The difficulty with this site is that it asks for two kinds of chemistry at once. Its loops and strand edges put greasy side chains (Leu, Ile, Phe, Met) right beside an arginine, an aspartate and stretches of exposed backbone. A binder has to cover the grease without burying charged or polar groups that have lost their partners. The target is a DUF7352 domain-containing protein from viruses, and the binder is a nanobody. Everything below, structures and outcomes alike, is computed by a prediction model; nothing has been tested at the bench.

Target sequence: MKTIHRFPLRFIGDTELDLPKSAQVLSLTLHPNGQSMLYCVVDEGDTNKRKVTVRGIMTGEGFELEELGRVPFFLGTLNSLDGFVSHFFITEDTKFHIKRIDHV
Starting nanobody: QVQLQESGGGLVQPGGSLRLSCAASGSISDDQAMGWYRQVPGKERELVATILGDKYTRFADSARGRFTISRGNAKNTVYLQMNNLKPEDTAVYYCWSIDYSEFADGTWGQGTQVTVSS

Numbering runs sequentially along each chain, so it won't match the usual antibody schemes. In the starting model, the binder's CDR3 does much of the work. Tyr100 lies against the target's Phe11, Ile12, Ser80 and Asp82 and hydrogen-bonds there, Trp96 covers Leu81 and Asp82, and Phe103 sits among Pro8, Leu9, Arg10 and Thr15. From CDR2, Thr50, Leu52 and Arg58 gather around the target's Phe84. This design is the first template, and each mutant is compared with the template of the moment.

The first mutant pairs p.Leu52Ile with p.Lys55Arg, both in CDR2. Leu52 rests on the target's Met58 and Phe84, while Lys55 has no lasting contact. The pair is computed to be unfavorable, so the template stays. Neither new side chain is placed with confidence. Ile is as greasy as Leu but branches closer to the backbone, so a poorer fit at 52 is a plausible reason, though the pair doesn't prove it.

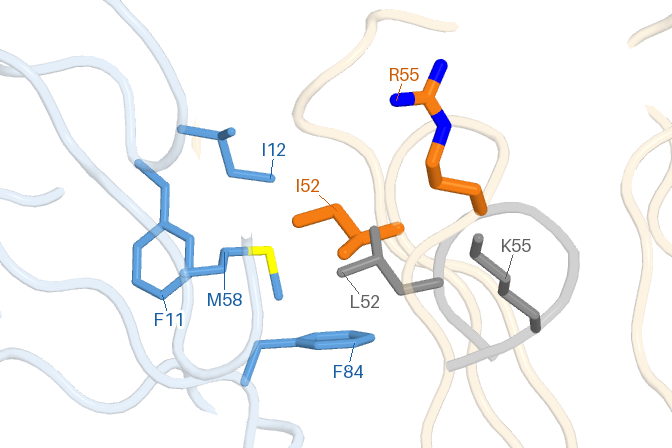
Close-up of p.Leu52Ile and p.Lys55Arg, old side chains gray, new ones orange, and the target's Phe11, Ile12, Met58 and Phe84 blue. In every panel, a dashed line is a polar contact in that particular model; the text counts only contacts that most of the models share.

Next, p.Leu52Ile comes with p.Arg58Lys. Arg58, also in CDR2, lies along the target's Gly83 and Phe84. This mutant is inferior by the score, and the template is kept. The model again gives no reliable placement for either residue. Lys keeps the positive charge but loses arginine's flat, broad head group, which may matter beside Phe84; the repeated Ile could equally be the cause.

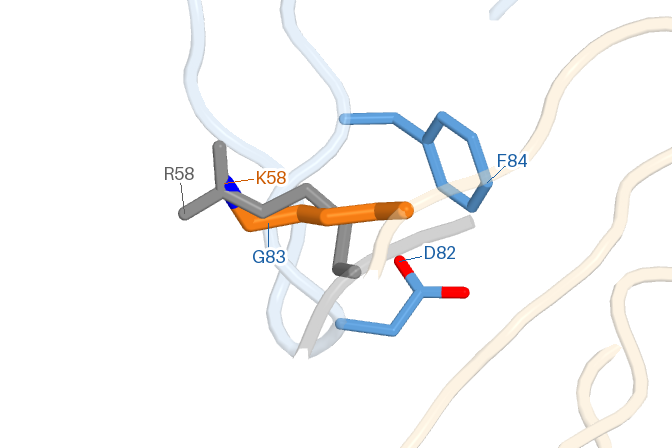
Close-up of p.Arg58Lys with the target's Asp82, Gly83 and Phe84.

The third mutant carries p.Thr50Met and p.Tyr100Met. Thr50 hydrogen-bonds the target's Asp82 and touches Phe84; Tyr100 makes the broad set of contacts described above. The pair is predicted to be severely damaging, and the template doesn't change. The new contacts can't be read with confidence. Met can't replace the hydrogen bonds of either side chain, which is a likely part of the loss.

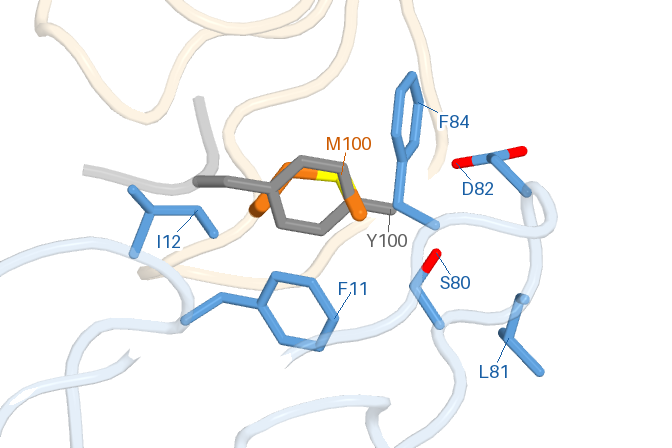
Close-up of p.Tyr100Met with the target's Phe11, Ile12, Ser80, Leu81, Asp82 and Phe84.

A gentler change at the tyrosine follows: p.Tyr100Phe, which removes only the hydroxyl, together with p.Thr50Leu. The old contacts are the same as in the previous mutant. This one too is expected to reduce affinity greatly, so the template stands. No trustworthy contacts emerge for Leu50 or Phe100. Both substitutions swap a hydroxyl for pure grease near the target's Asp82, which probably hurts, but the two effects can't be separated.

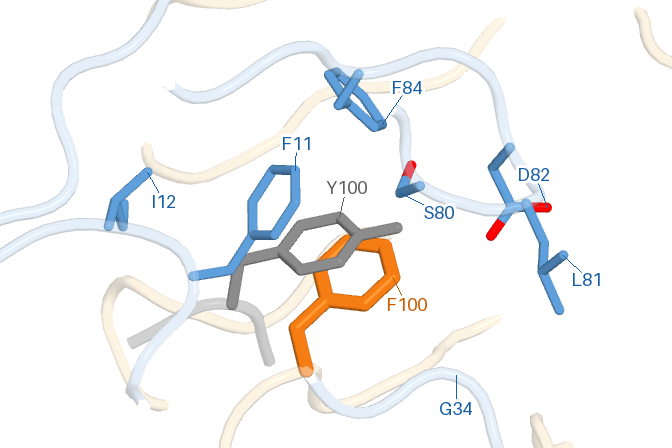
Close-up of p.Tyr100Phe with the target's Phe11, Ile12, Gly34, Ser80, Leu81, Asp82 and Phe84.

The fifth mutant leaves Tyr100 alone and combines p.Thr50His with p.Trp96Met. Trp96 in CDR3 covers the target's Leu81 and Asp82, next to where Thr50 bonds Asp82. The combination is far inferior by the score and is dropped. Neither His50 nor Met96 gets a dependable position. Losing the wide aromatic face of Trp is one reasonable explanation; the bulkier His at 50 is another.

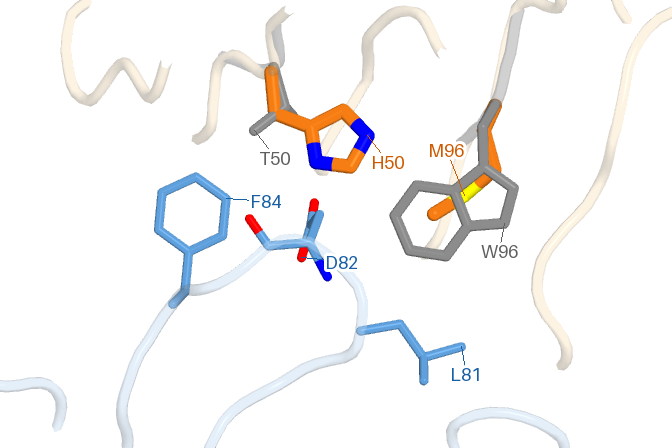
Close-up of p.Thr50His and p.Trp96Met laid onto the earlier design's pose, with the target's Leu81, Asp82 and Phe84.

Now the loop edges: p.Asp31Ser in CDR1 and p.Glu102Thr in CDR3. Asp31 sits against the target's Ile12, and Glu102 only grazes Arg10. The pair is predicted to be tolerated, with the score essentially level, and the template is retained. Ser31 makes lighter contact with Ile12, and Thr102 still grazes Arg10. The negative charges at these two positions seem to earn little in this pose.

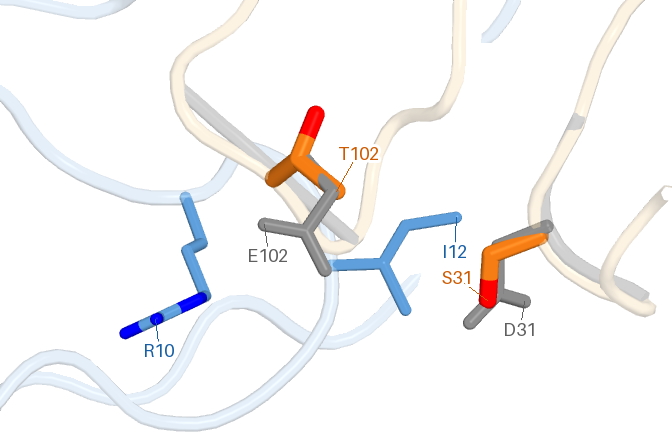
Close-up of p.Asp31Ser and p.Glu102Thr with the target's Arg10 and Ile12.

The next mutant has p.Ile98Glu and p.Tyr100Val, both in CDR3. Ile98 has slight contact with the target's Gly34, while Tyr100 is the hub already described. The result is computed to be strongly unfavorable, and the template holds. The new side chains have no confident contacts. Val is too small to cover what Tyr covers and has no hydroxyl, while Glu adds a charge at a formerly greasy position; either could contribute.

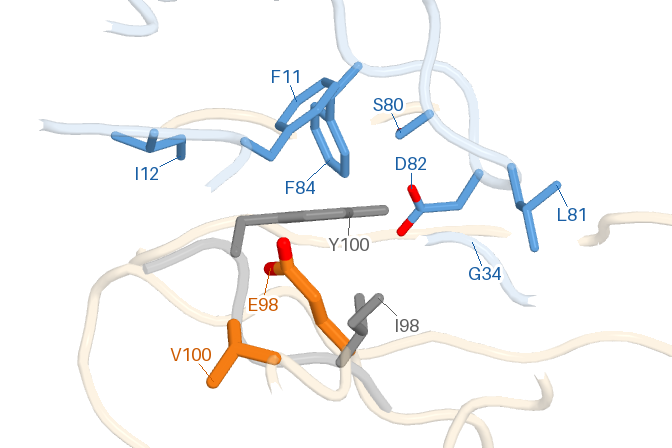
Close-up of p.Ile98Glu and p.Tyr100Val laid onto the earlier design's pose, with the target's Phe11, Ile12, Gly34, Ser80, Leu81, Asp82 and Phe84.

Then comes p.Ala33Ser in CDR1 with p.Phe103Pro in CDR3. Ala33 lightly meets the target's Asp82 and Phe84. Phe103 has much more to lose: contacts with Pro8, Leu9, Arg10 and Thr15, plus a hydrogen bond from its backbone to Gln35. This mutant is predicted to be hugely advantageous and becomes the new template. Ser33 now hydrogen-bonds the target's Asp82, while Pro103 has only faint contact with Asn33 and Gln35. Elsewhere, the binder's Asp31 forms a salt bridge with Arg10, and Tyr56 reaches Met58 and Glu61. A better-paired set of polar groups may explain the gain, perhaps helped by proline stiffening the loop, but the two substitutions are not tested apart.

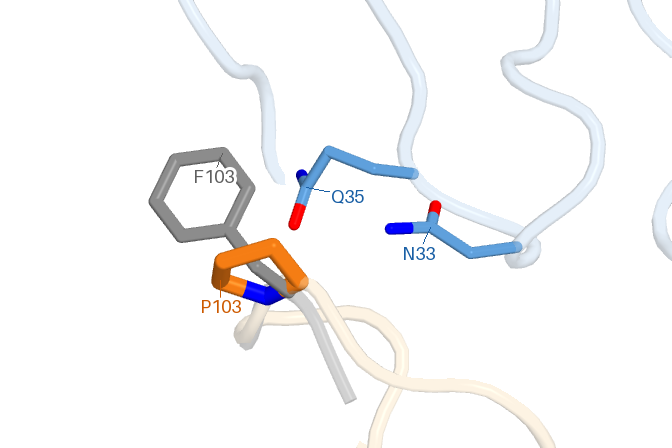
Close-up of p.Phe103Pro, with the old binder laid onto the new pose and the target's Asn33 and Gln35.

On this template, p.Tyr100Phe returns, now with p.Glu102Ser. Tyr100 currently touches the target's Phe11, Gly34 and Ser80, and its side chain hydrogen-bonds Asp82 and the backbone of Leu81 and Asp82. Glu102 just brushes Gln35. The mutant is expected to reduce affinity greatly, so the template remains. This time the contacts are readable: Phe100 keeps the same three neighbors but loses every hydrogen bond, and Trp96 loses its contact with Leu81. Ser102 brushes Gln35 as before, so the missing hydroxyl is the likelier culprit.

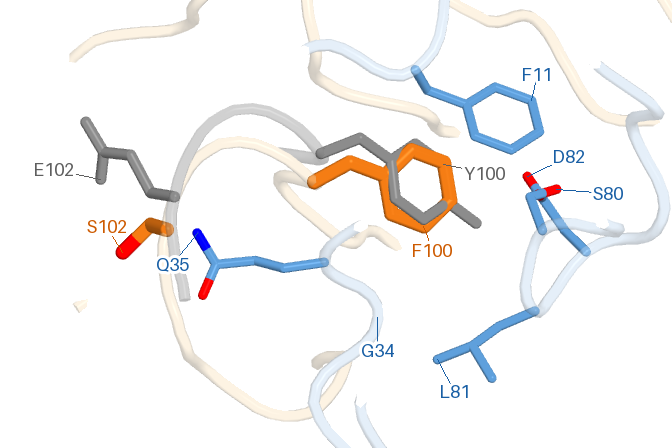
Close-up of p.Tyr100Phe and p.Glu102Ser with the target's Phe11, Gly34, Gln35, Ser80, Leu81 and Asp82.

Back in CDR2, the next pair is p.Ile51Thr and p.Arg58Leu. Ile51 has marginal contact with the target's Phe84. Arg58 lies on Gly83 and Phe84 and hydrogen-bonds the backbone of Asp82 and Gly83. The pair is predicted to be tolerated, scoring about level, and the template is not replaced. Leu58 still covers Gly83 and Phe84 without the hydrogen bonds, and Thr51 behaves like Ile51. Greasy coverage of Phe84 appears to be enough at 58.

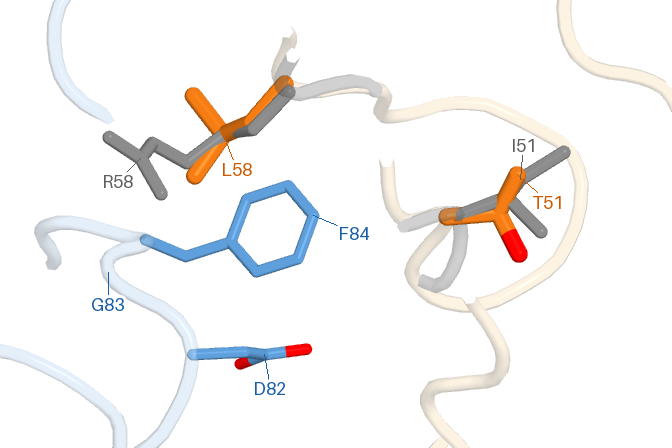
Close-up of p.Ile51Thr and p.Arg58Leu with the target's Asp82, Gly83 and Phe84.

Now p.Asp31Asn joins p.Glu102Thr. Asp31 holds its salt bridge to the target's Arg10, and Glu102 only skims Gln35. The mutant is superior by the score, a plain gain, and it becomes the template. Asn31 stays against Arg10, and its side chain hydrogen-bonds the backbone of Phe11 and Ile12. The neighboring Asp30 takes over the salt bridge to Arg10, and Leu52 now reaches Phe11 and Ile12. The likely reason is that a neutral amide suits exposed backbone while the charge pair survives next door. Thr102 makes the same light contact as Glu did, though its share isn't isolated.

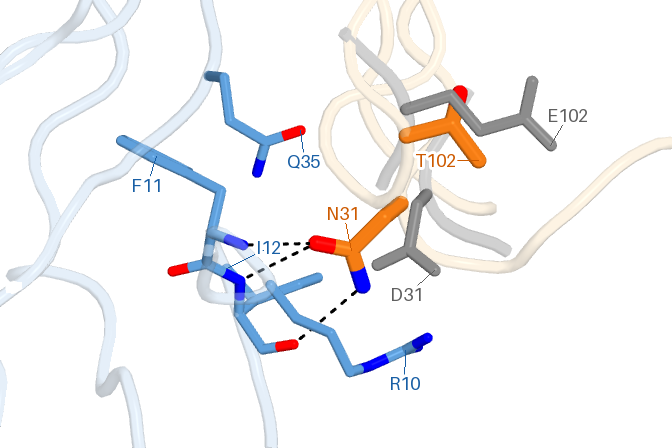
Close-up of p.Asp31Asn and p.Glu102Thr with the target's Arg10, Phe11, Ile12 and Gln35.

With Leu52 now touching the target's Phe11, Ile12, Met58 and Phe84, the next mutant makes it larger through p.Leu52Phe, alongside p.Ser101Ala in CDR3. Ser101 lies against Arg10. The outcome is neutral, predicted to be tolerated, and the template carries on. Phe52 meets the same four residues, Ala101 still rests on Arg10, and Tyr100 adds a contact with Leu81. The pocket around 52 seems to accept a large greasy group as readily as Leu.

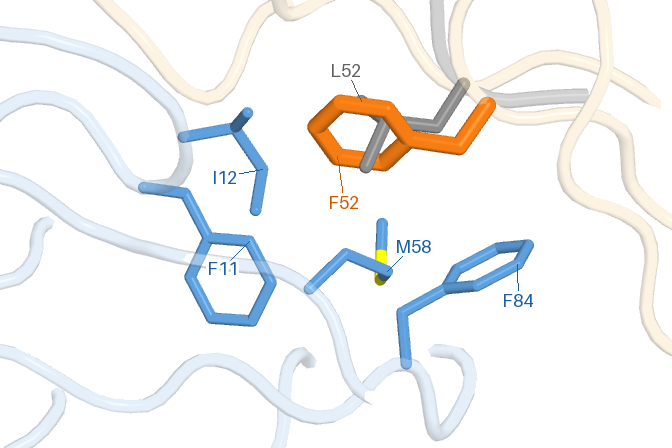
Close-up of p.Leu52Phe with the target's Phe11, Ile12, Met58 and Phe84.

Two peripheral positions come next: p.Thr57Ser in CDR2 and p.Asp105Thr in CDR3. Thr57 makes minor contact with the target's Phe84, and Asp105 sits on Asn33. By the score the mutant is neither superior nor inferior, so the template is unchanged. Ser57 keeps its minor contact, while Thr105 loses any steady hold on the target. The Asn33 contact therefore looks like a small contributor.

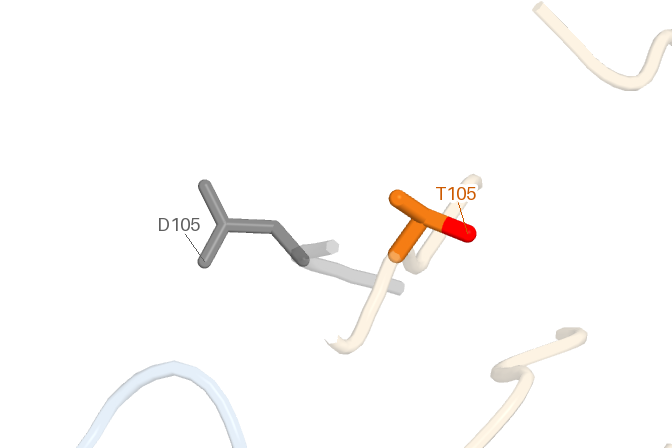
Close-up of p.Asp105Thr with the old binder laid onto the new pose and no target residue close enough to be drawn.

The following mutant puts the acid back at 31 with p.Asn31Asp and lengthens another with p.Asp105Glu. Asn31 bonds the backbone of the target's Phe11 and Ile12; Asp105 touches Asn33. The pair is computed to be unfavorable, and the template survives. Asp31 retakes the salt bridge to Arg10, but Asp30 loses its own, and Leu52 loses Phe11 and Ile12. Glu105 has only a loose contact with Asn33. Trading backbone hydrogen bonds for a charge pair that already existed next door is a plausible net loss.

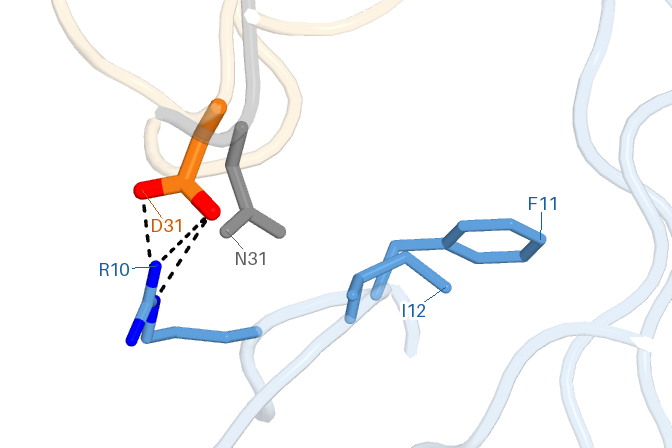
Close-up of p.Asn31Asp with the target's Arg10, Phe11 and Ile12.

Next, p.Thr50His comes back with p.Tyr100Gly. Thr50 still bonds the target's Asp82 and touches Phe84, and Tyr100 keeps its hydrogen bonds and its contacts with Phe11, Gly34 and Ser80. The mutant is predicted to be severely damaging and goes no further. Neither replacement settles into a reliable position. Gly has no side chain to fill the space Tyr leaves, a likely reason, although His50 may add to the harm.

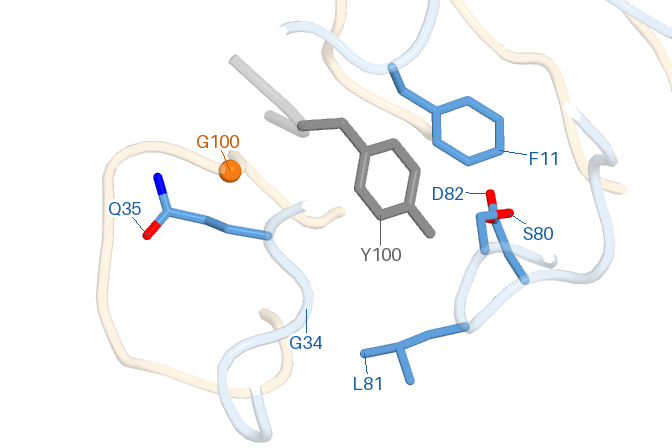
Close-up of p.Tyr100Gly with the target's Phe11, Gly34, Gln35, Ser80, Leu81 and Asp82.

Another mutant combines p.Tyr56Asp in CDR2 with p.Thr102Ile in CDR3. Tyr56 lies over the target's Met58 and Phe84, and Thr102 has slight contact with Gln35. This is far inferior by the score, and the template is untouched. The new contacts are too uncertain to interpret. A small charged Asp is a poor match for greasy Met58 and Phe84, so it is the natural suspect, but Ile102 isn't cleared.

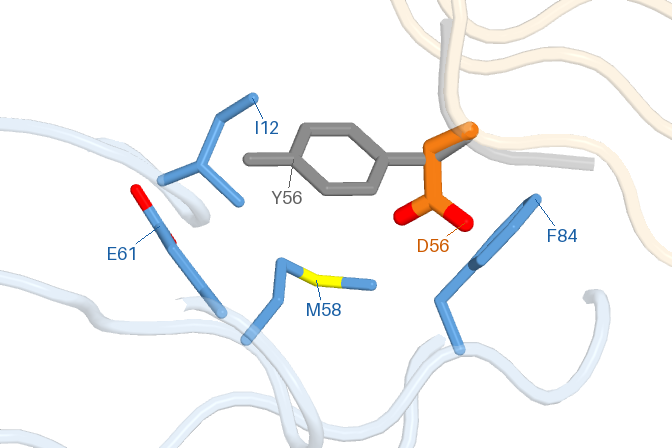
Close-up of p.Tyr56Asp laid onto the earlier design's pose, with the target's Ile12, Met58, Glu61 and Phe84.

The next mutant reverses two CDR1 positions together, p.Asn31Asp and p.Ser33Ala. Asn31 bonds the target's Phe11 and Ile12 backbone, and Ser33 hydrogen-bonds Asp82. The double reversal is expected to reduce affinity by a large margin, so the template stays in place. Asp31 pairs with Arg10 again, Asp30 gives up its salt bridge, and Ala33 has only a weak contact with Asp82. Leu52 also loses Met58, and Ser101 loses Arg10. The lost polar partners probably matter, in proportions the pair can't reveal.

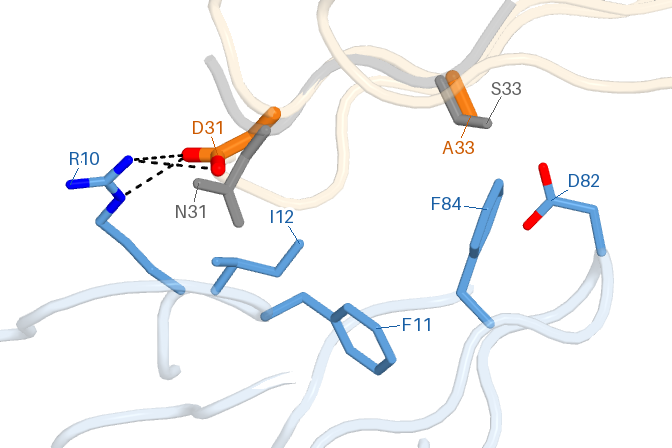
Close-up of p.Asn31Asp and p.Ser33Ala with the target's Arg10, Phe11, Ile12, Asp82 and Phe84.

One more mutant joins p.Leu52Asp to p.Ile98Val. Leu52 sits among the target's Phe11, Ile12, Met58 and Phe84, and Ile98 grazes Asn33, Gly34 and Leu81. It is predicted to be severely damaging, and the template is kept. Neither side chain is confidently placed. A charged Asp among four greasy neighbors is the simplest explanation, with Val98 a much milder change.

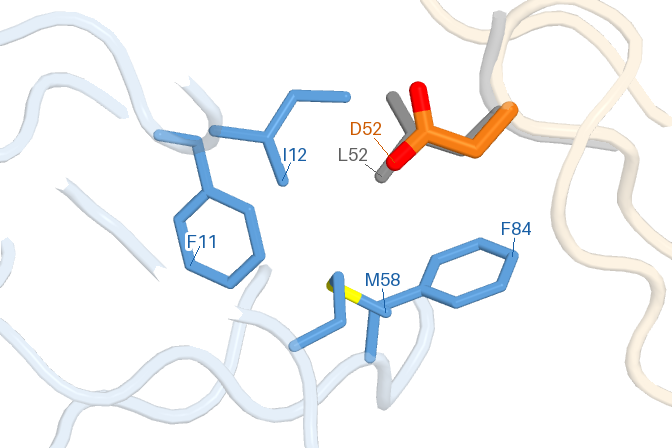
Close-up of p.Leu52Asp laid onto the earlier design's pose, with the target's Phe11, Ile12, Met58 and Phe84.

That closes the series. The best design overall is the template created by p.Asp31Asn with p.Glu102Thr, which also carries p.Ala33Ser and p.Phe103Pro. It is predicted to be far superior to the starting nanobody, with a confidently modelled interface.

Best design: QVQLQESGGGLVQPGGSLRLSCAASGSISDNQSMGWYRQVPGKERELVATILGDKYTRFADSARGRFTISRGNAKNTVYLQMNNLKPEDTAVYYCWSIDYSTPADGTWGQGTQVTVSS

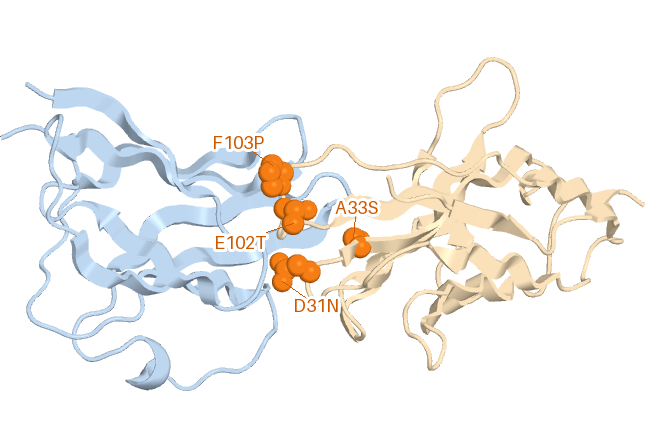
The whole final complex, target pale blue and binder pale orange, with the side chains that differ from the start shown as orange spheres.

So what does this target want from a binder? The predictions favor Tyr at 100 above all. Met, Phe, Val and Gly all come out far worse there, each with a partner substitution, and the readable Phe case suggests that both the ring and the hydroxyl count. Keep Thr50, which bonds the target's Asp82, and Trp96, which covers Leu81 and Asp82; every mutant that changes them falls badly, though never on its own.

Position 52 wants a greasy side chain that reaches Phe11, Ile12, Met58 and Phe84. Leu and Phe serve, Ile looks weaker, and Asp appears to be a mistake. Tyr56 is best left aromatic for Met58 and Phe84. In CDR1, the predictions favor neutral Asn at 31 for the Phe11 and Ile12 backbone, Asp at 30 for Arg10, and Ser at 33 for Asp82, although the evidence for 31 and 33 comes from pairs.

There is freedom at 58, where Leu can replace Arg, and apparently at 51, 57 and 101. Position 105 tolerates Thr, while Glu there is unresolved. Pro103 belongs to the largest gain, but its own share is unknown. Above all, avoid putting a charge against the Met58 and Phe84 surface, or stripping away the polar groups that satisfy Asp82.